An arginine juts from a helix of a Flavobacteriales rhodanese domain-containing protein, at one edge of a site where charged side chains surround a small hydrophobic patch. This protein was the target, and the binder was an antibody Fv. Every structure here was computed, and every gain or loss in binding was a prediction rather than a measurement.

The target sequence: MEISAQTLKDYILKGKNFQLIDIRENYEFEAYNIGGINIPMDEVMTNLHLLDFKKPIVFCCTEGLKSKALINILNRKIENSTLYSLKGGIMNYYEEFEI

The starting Fv: VH: EVQLVESGGGLIQPGGSLRLSCVVSGFPIRDAIMSWIRQAPGKGLEWVSVIISESVTDYADSVKGRFTISRDSSQNTLYLQMNSLRAEDTAVYYCARVYDDGSAWGQGTLVTVSS VL: DIQMTQSPSPLSASVGDRVTITCQASQDVSDDLNWYQQKPGKAPKLLIHDGSKLAAGVPSRFSGSGSGTDFTFTISSLQPEDIATYYCQQQRYFPWTFGGGTKVEIK

Predicted structure:
Amino acid sequence: MEISAQTLKDYILKGKNFQLIDIRENYEFEAYNIGGINIPMDEVMTNLHLLDFKKPIVFCCTEGLKSKALINILNRKIENSTLYSLKGGIMNYYEEFEI
Amino acid sequence: EVQLVESGGGLIQPGGSLRLSCVVSGFPIRDAIMSWIRQAPGKGLEWVSVIISESVTDYADSVKGRFTISRDSSQNTLYLQMNSLRAEDTAVYYCARVYDDGSAWGQGTLVTVSS
Amino acid sequence: DIQMTQSPSPLSASVGDRVTITCQASQDVSDDLNWYQQKPGKAPKLLIHDGSKLAAGVPSRFSGSGSGTDFTFTISSLQPEDIATYYCQQQRYFPWTFGGGTKVEIK
């Protein structure tokens, strides 16, 4: 499933119970981010223990393409999860709310 | 200009192995989501595999455990290692950039698995 | 696995006709549906993504609509170069699955 930048902003502002996972490289996350936990894409499969599949998880990357593909792969491996990809990624979120 | 050029297809006996290559130009493969899709002669399209990153891949159930997708970002090349080939693997194999509104497919390479 | 059912197949029409192809998914795929054109001996070409969005460089006579389980692909005025087989494909769940194809022919 995809989630819009506006919906994600509302989740953050209202303190909704969810995880935000940024799958970009650490140097990209350190340069700027919208919060959450940074787990670079190549480390996701070896760090599944950091994910709480009992609550909604929003994955984000630069443009939203890799995070969309990632949730499709995870949906085959993890039953009964609620996984979202940030539509348009961090770049779209920045353009909508930080400019 | 985006180009995807597959190679490595051919005639192989059942149980054999082949490695397909897809040389990419026009974009860095490390930034793309890449896939293999196949088409048996006279039939429709079947998804085979996807690679998002070096450690994040997936496969159709019919090829899982026999095929391995990989890439070499320094050579801008996608690979499909095909082992334990079966007659039902006979198809034209396409590499493609996916999840993109300007996505492109190569022209394909024919793999024939026959005695 | 999600079954994709296309109709009609095949389809014959005249140049200038409006052509309509439907695609039904066995489960809700939201708007994660693509349409491809494949000419004989050629690779598939993406025409429509996300149910209704025109891919880069694709002529505006091609369009898509629908969401959920029922999707429609339309060629507003059939041209001779549109002779091809058209496939729908859902991109919401792995394994990605394709429709059986609709071969469009000129009368």
């Amino acid at each position: 499933m995809e989630i819009s930048a506006q919906t994600l902003k509302d989740y953050i502002l209202k303190g909704k119970n969810f995880q935000l996972i940024d799958i970009r490289e650490n140097y990209e996350f350190e340069a700027y981010n919208i919060g959450g936990i940074n787990i670079p894409m190549d480390e996701v499969m070896t760090n599944l223990h950091l994910l709480d599949f009992k609550k909604p998880i929003v994955f984000c990357c630069t443009e939203g393409l890799k995070s969309k593909a990632l949730i499709n792969i995870l949906n085959r491996k993890i039953e009964n999860s609620t996984l979202y990809s940030l539509k348009g990624g961090i770049m779209n979120y920045y353009e909508e709310f930080e400019i | 200009e985006v180009q995807l050029v597959e190679s490595g297809g051919g005639l192989i006996q059942p149980g054999g192995s082949l490695r397909l290559s897809c040389v990419v130009s026009g974009f860095p493969i490390r930034d793309a989501i890449m896939s293999w899709i196949r088409q048996a002669p006279g039939k429709g399209l079947e998804w085979v595999s996807v690679i998002i990153s070096e450690s994040v891949t997936d496969y159709a159930d019919s090829v899982k455990g026999r095929f391995t997708i990989s890439r070499d970002s320094s050579q801008n090349t996608l690979y499909l290692q095909m082992n334990s080939l079966r007659a039902e693997d006979t198809a034209v194999y396409y590499c493609a950039r996916v999840y993109d509104d300007g996505s492109a497919w190569g022209q394909g390479t024919l793999v024939t698995v026959s005695s | 696995d999600i079954q994709m059912t296309q109709s009609p197949s095949p389809l014959s029409a005249s140049v200038g006709d409006r052509v309509t192809i439907t695609c039904q998914a066995s489960q809700d795929v939201s708007d994660d549906l693509n349409w491809y054109q494949q000419k004989p001996g050629k690779a598939p070409k993406l025409l429509i993504h996300d149910g209704s969005k025109l891919a880069a460089g694709v002529p505006s006579r091609f369009s898509g609509s629908g969401s959920g389980t029922d999707f429609t692909f339309t060629i507003s005025s059939l041209q001779p170069e549109d002779i091809a087989t058209y496939y729908c494909q859902q991109q919401r769940y792995f394994p990605w699955t394709f429709g059986g194809g609709t071969k469009v022919e000129i009368k």

HC and LC mark the antibody's heavy and light chains, each numbered sequentially, and residues with neither label belong to the target. The arginine, Arg76, began in salt bridges with HC Asp58 and HC Asp61. HC Ile52 rested on Met41, Lys66, Ala69 and Ile73, while its neighbours in CDR-H2 hydrogen-bonded to Asp42. Each candidate was built on the incumbent, the best design so far, and compared with it.

Applied to the starting Fv, HC D100K + LC Q91L was predicted to be detrimental to binding. Neither aspartate nor lysine at HC 100, in CDR-H3, held a steady contact, and both glutamine and leucine at LC 91, in CDR-L3, only grazed Asn72. The contacts did not explain the loss.

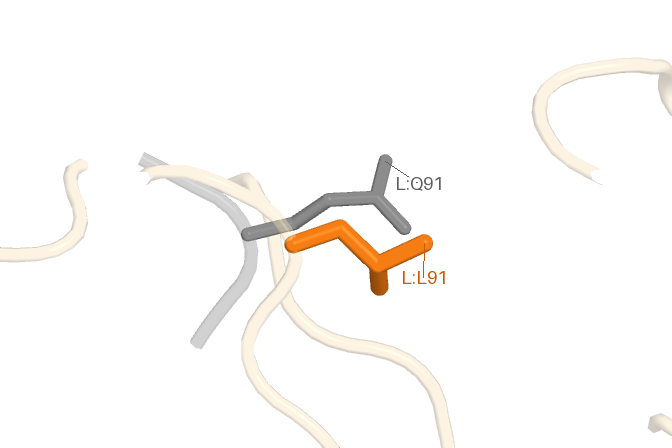
LC Q91L, with no target residue near enough to draw; in the close-ups, old side chains are gray, new ones orange and target residues blue. Dashes in these pictures mark polar contacts in a single prediction; the text follows the consensus of the predictions, so the two can differ.

The HC V50I + HC I52E candidate was predicted to bind about as strongly as the incumbent. The larger HC Ile50 settled against Ile73, while HC Glu52 left Ile73 for Leo70's part of the patch, hydrogen-bonding to its backbone. Backbone bonds from HC Arg30 to Lys66 and HC Glu54 to Asp42 disappeared. Gains and losses may have cancelled, and the incumbent stayed.

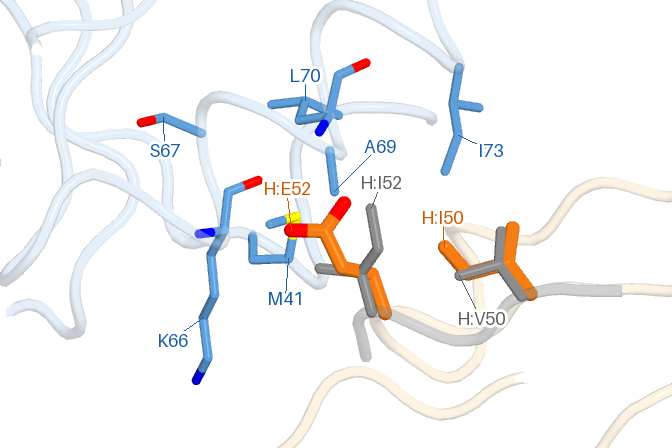
HC V50I + HC I52E beside Met41, Lys66, Ala69, Leu70 and Ile73.

HC S53K + LC F94A reduced predicted affinity. HC Ser53 had hydrogen-bonded to Asp42, whereas lysine merely lay against it and Met41, bringing positive charge near Lys66. Neighbouring backbone bonds to Asp42 went too. In CDR-L3, alanine gave up most of the phenylalanine's packing on Asn72, Ile73 and Arg76. Either change could have been costly.

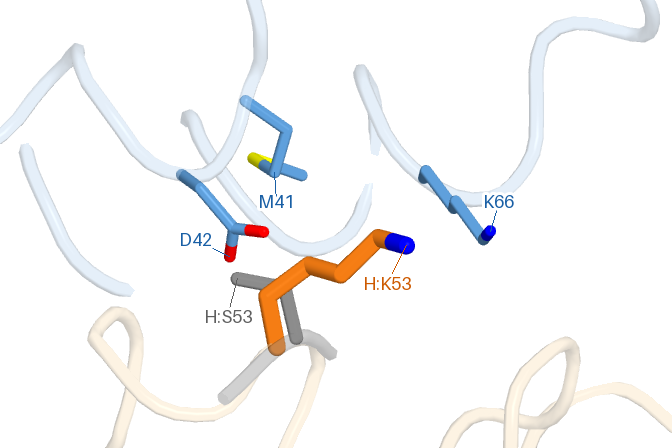
HC S53K with Met41, Asp42 and Lys66.

HC I33Y + HC S55K was expected to leave the Fv far less able to bind. HC Ile33, in CDR-H1, had nestled against Leu65 and Lys66, and HC Ser55 had hydrogen-bonded to Asp42. The candidate could not be placed reliably on the target, so crowding by the larger side chains remained only a guess.

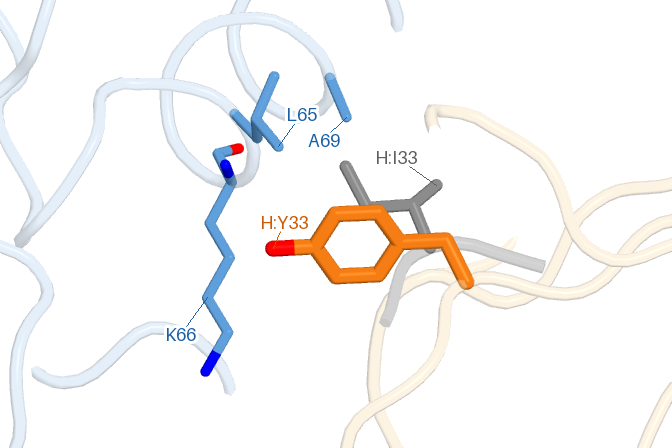
HC I33Y near Leu65, Lys66 and Ala69.

HC D100Q + LC D32N was predicted to be roughly neutral for binding. In CDR-L1, LC Asp32 had formed a salt bridge with Lys68 but sat near the like-charged Glu2. Asparagine swapped both for a hydrogen bond to Lys68, plausibly an even trade. HC Gln100 only brushed Leu65, and neither change was kept.

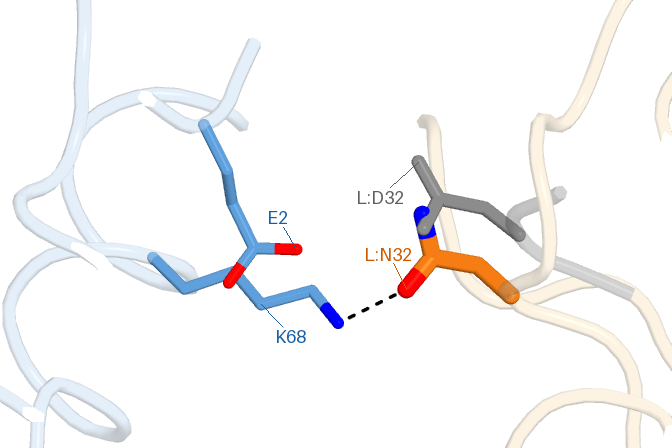
LC D32N with Glu2 and Lys68.

The HC Y59F + HC Y99G candidate bound less strongly than the incumbent in the model. HC Phe59 lacked the tyrosine's backbone bond to Arg76. In CDR-H3, glycine surrendered HC Tyr99's packing on Lys68 and Ala69 and its hydrogen bond to Asn72, while HC Asp100 came near the like-charged Glu63. The blame could not be divided.

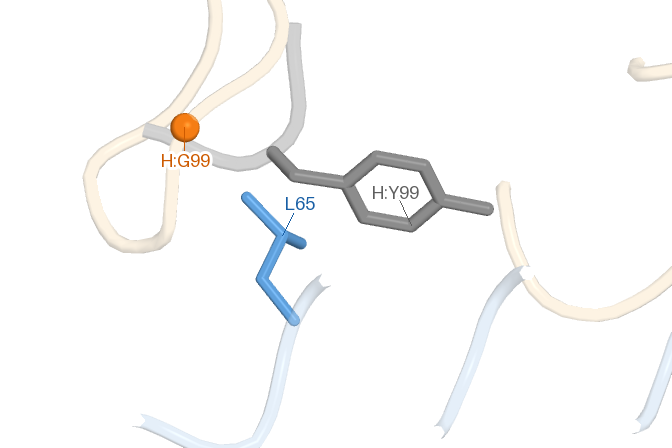
HC Y99G near Leu65, with the old binder laid onto the new pose.

HC I52L + HC Y99S enhanced predicted affinity, and the candidate became the incumbent. HC Leu52 kept Met41, Ala69 and Ile73 but exchanged Lys66 for Leu70, perhaps a better match for a hydrophobic side chain. Serine shed the tyrosine's contacts just as glycine had, so those contacts were evidently dispensable here. LC Arg92 now lay near the like-charged Lys68.

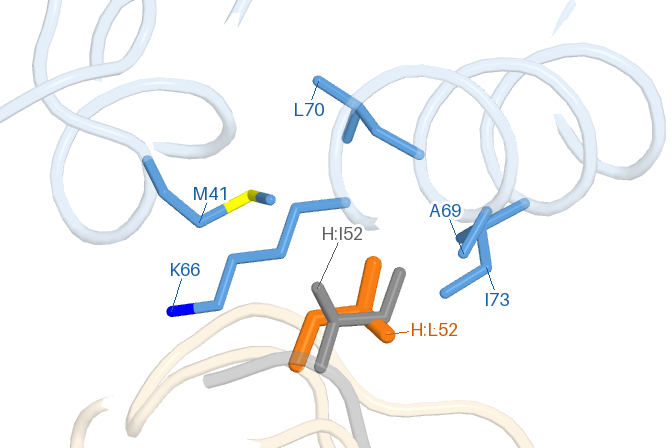
HC I52L among Met41, Lys66, Ala69, Leu70 and Ile73.

HC E54I + HC D100F was expected to leave the Fv much less able to bind. Isoleucine preserved the backbone bond from HC 54 to Asp42, although HC Ser55 lost its own. Phenylalanine removed a negative charge near Glu63 and lay against Gly64 and Leu65. The new packing did not rescue the pair, and the contacts hardly accounted for so large a drop.

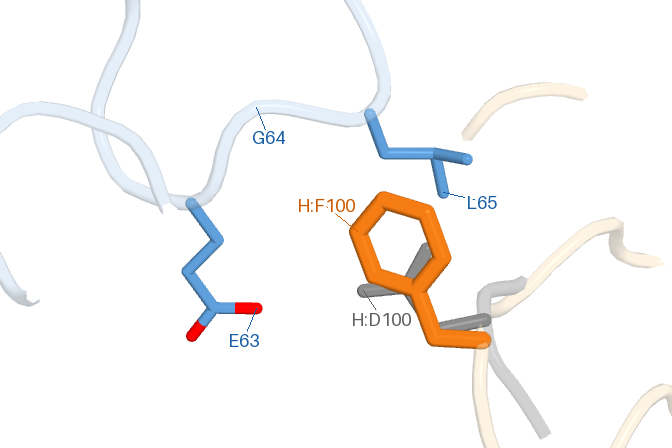
HC D100F with Glu63, Gly64 and Leu65.

HC I33R + LC Y93N was predicted to be highly detrimental, and no dependable pose emerged. LC Tyr93 had only skimmed Asn72, making HC 33 the likelier suspect. Arginine there would put a long, positive side chain where isoleucine had met Leu65 and Lys66.

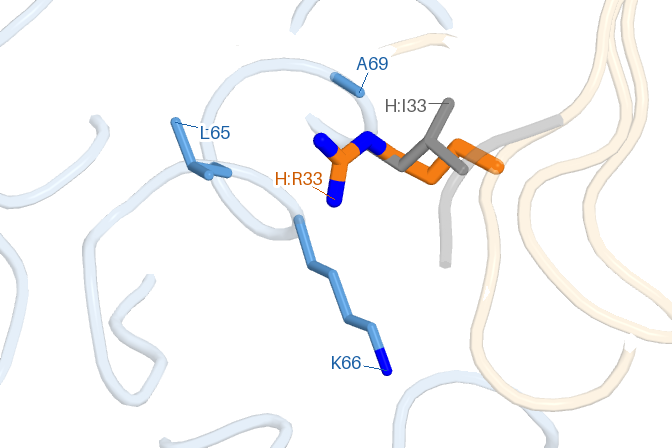
HC I33R near Leu65, Lys66 and Ala69.

The LC R92Q + LC F94L candidate was predicted to bind more strongly than the incumbent, and replaced it. Glutamine kept the arginine's backbone bond to Asn72 and turned a likely repulsion with Lys68 into a hydrogen bond. LC Leu94 still leaned on Asn72 and added a backbone bond to it, while HC Asp31 gained one to Lys66. Both changes plausibly helped.

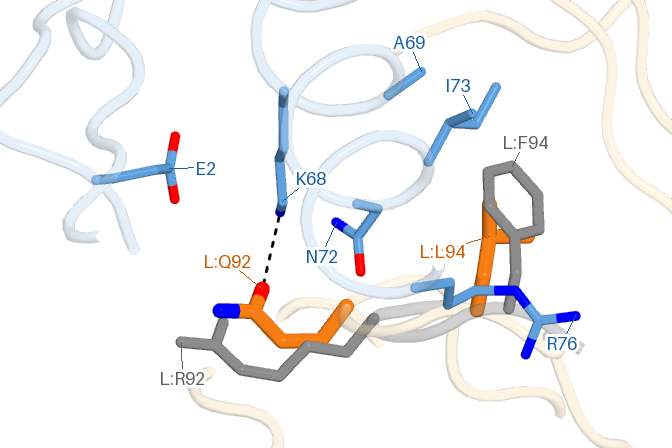
LC R92Q + LC F94L with Glu2, Lys68, Asn72, Ile73 and Arg76.

HC L52F + LC L94P sharply reduced predicted affinity. Phenylalanine moved off Leu70 and Ile73 toward Lys66, and proline, which has no backbone NH to donate, lost hold of Asn72. The whole pose shifted, and HC Asp58 no longer packed against Ile73 or Arg76. New contacts elsewhere, including a salt bridge from LC Asp31 to Lys87, did not compensate.

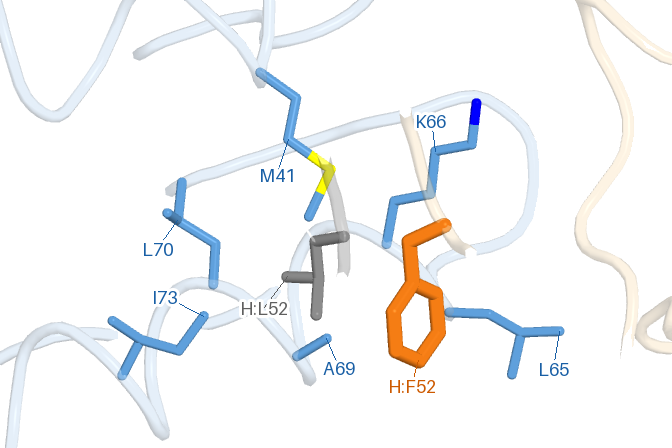
HC L52F among Met41, Lys66, Ala69, Leu70 and Ile73.

HC L52F + HC S55W was expected to leave the Fv far less able to bind. Phenylalanine again abandoned Leu70 and Ile73, suggesting that its ring fitted the patch poorly. Tryptophan lay against Asp42 and bonded to it through its own backbone, but the serine's bond to the target backbone was gone.

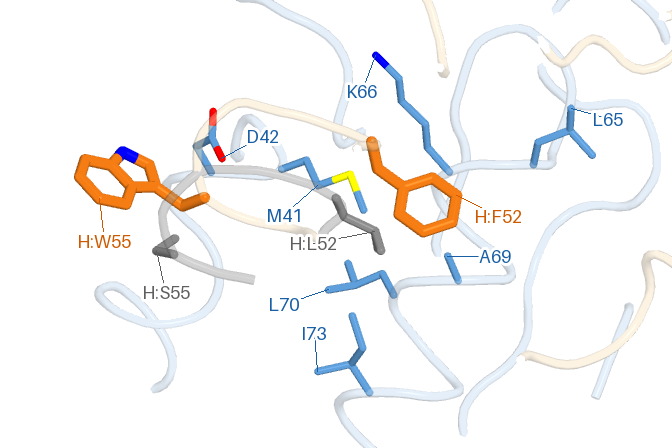
HC L52F + HC S55W with Met41, Asp42, Lys66, Leu70 and Ile73.

Applied to the incumbent, LC L94G + LC P95T was predicted to be very damaging to binding. Threonine gained a hydrogen bond to Arg76, but glycine lost the leucine's grip on Asn72, and LC Gln92 let go of Lys68. Adding a glycine while removing a proline may have loosened CDR-L3.

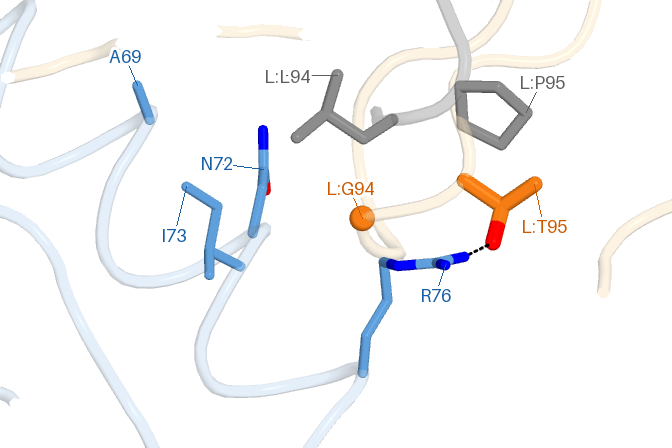
LC L94G + LC P95T with Ala69, Asn72, Ile73 and Arg76.

The HC D31I + HC Y59N + LC P95Y candidate bound far less strongly than the incumbent in the model. Both HC positions kept their backbone bonds, to Lys66 and Arg76 respectively. LC Tyr95 packed on Arg76, which proline had scarcely reached, but LC Gln92 lost its bond to Asn72. These modest differences left the size of the drop unexplained.

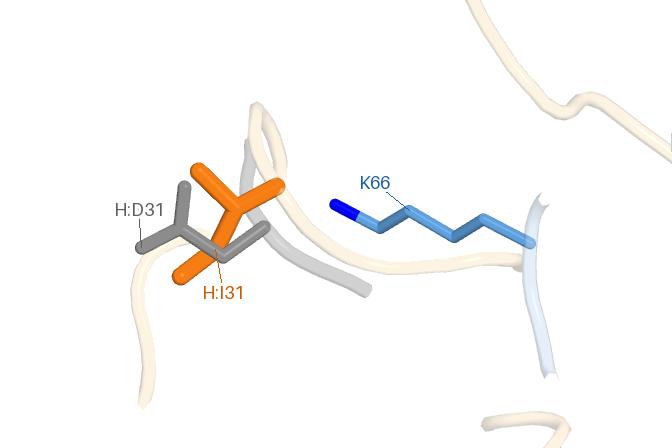
HC D31I beside Lys66.

HC D58W + HC D100I greatly reduced predicted affinity. Tryptophan still covered Ile73 and Arg76 but could not replace the aspartate's salt bridge, a likely cost. HC Tyr59 also lost its bond to Arg76, and HC Leu52 left Leu70. HC Ile100 packed on Glu63 and Leu65, with no charge to offer the glutamate.

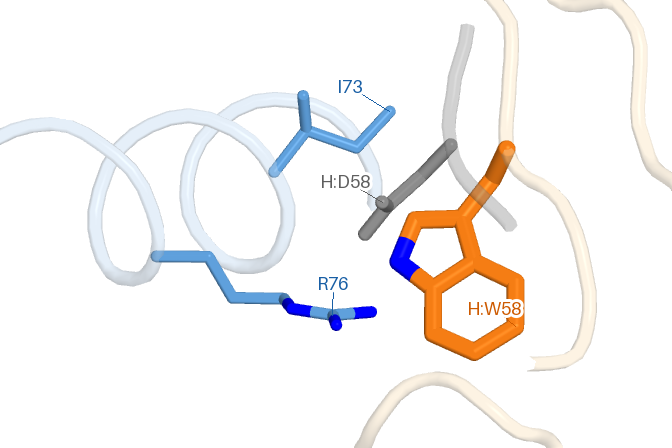
HC D58W with Ile73 and Arg76.

HC S55T + HC D100K + LC Q91L was expected to leave the Fv better able to bind, and all three changes were carried forward. Where serine had been bonding only to the backbone of Asp42, threonine also engaged the side chain and contributed a bond from its own backbone. HC Lys100 formed a salt bridge with Glu63, while LC 91 still only grazed Lys68. The latter two changes had fared worse in the starting Fv, where lysine found no partner. The threonine, the intervening changes or both may have made the difference.

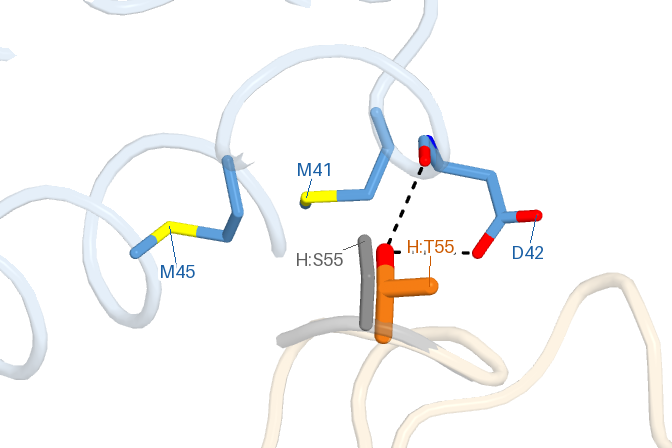
HC S55T with Met41, Asp42 and Met45.

HC D58K + LC Q92N was predicted to be strongly detrimental to binding. Lysine replaced the salt bridge to Arg76 with a like charge, and the shorter asparagine lost the glutamine's bonds to Lys68 and Asn72. HC Leu52 also came away from Ala69, Leu70 and Ile73, so the disruption seemed to spread into the hydrophobic patch.

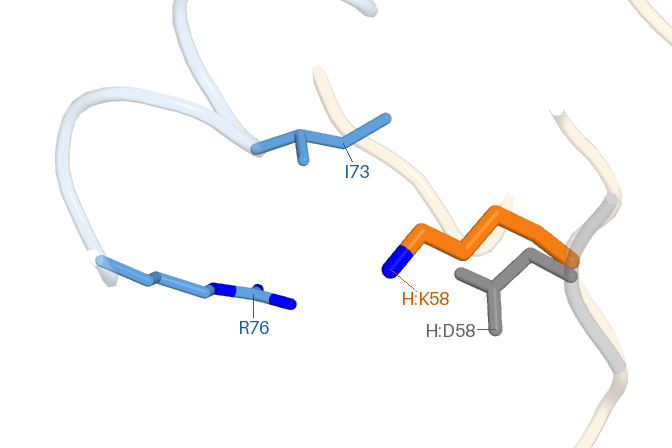
HC D58K with Ile73 and Arg76, with the old binder laid onto the new pose.

The best design therefore carried HC I52L + S55T + Y99S + D100K and LC Q91L + R92Q + F94L. It was predicted to bind far better than the start, with a confidently modelled interface.

Its sequence: VH: EVQLVESGGGLIQPGGSLRLSCVVSGFPIRDAIMSWIRQAPGKGLEWVSVILSETVTDYADSVKGRFTISRDSSQNTLYLQMNSLRAEDTAVYYCARVSKDGSAWGQGTLVTVSS VL: DIQMTQSPSPLSASVGDRVTITCQASQDVSDDLNWYQQKPGKAPKLLIHDGSKLAAGVPSRFSGSGSGTDFTFTISSLQPEDIATYYCQQLQYLPWTFGGGTKVEIK

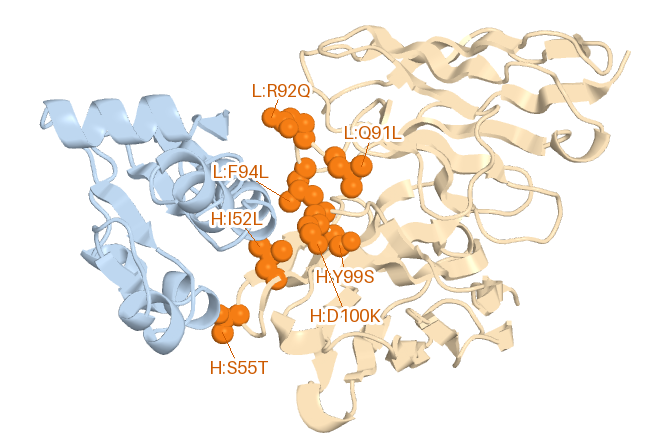
The final complex, with the target pale blue, the binder pale orange and the side chains that differ from the start as orange spheres.

Because changes always came in groups, the preferences at single positions remained inferences. The predictions favored aliphatic side chains on the hydrophobic surface: leucine at HC 52 against Met41, Ala69, Leu70 and Ile73, isoleucine at HC 33 against Leu65 and Lys66, and leucine at LC 94 against Asn72 and Ile73. Around that core they favored small hydroxyl-bearing residues at HC 53 and HC 55 for Asp42, aspartate at HC 58 for Arg76, and neutral glutamine at LC 92 for Lys68 and Asn72. Lysine at HC 100 suited the design in which it reached Glu63, and HC 99 did not need a ring.

The predictions disfavored candidates with aromatic rings at HC 33, 52, 55, 58 or 100, with positive charges at HC 33, 53, 55 or 58, with alanine, glycine or proline at LC 94, or without the proline at LC 95.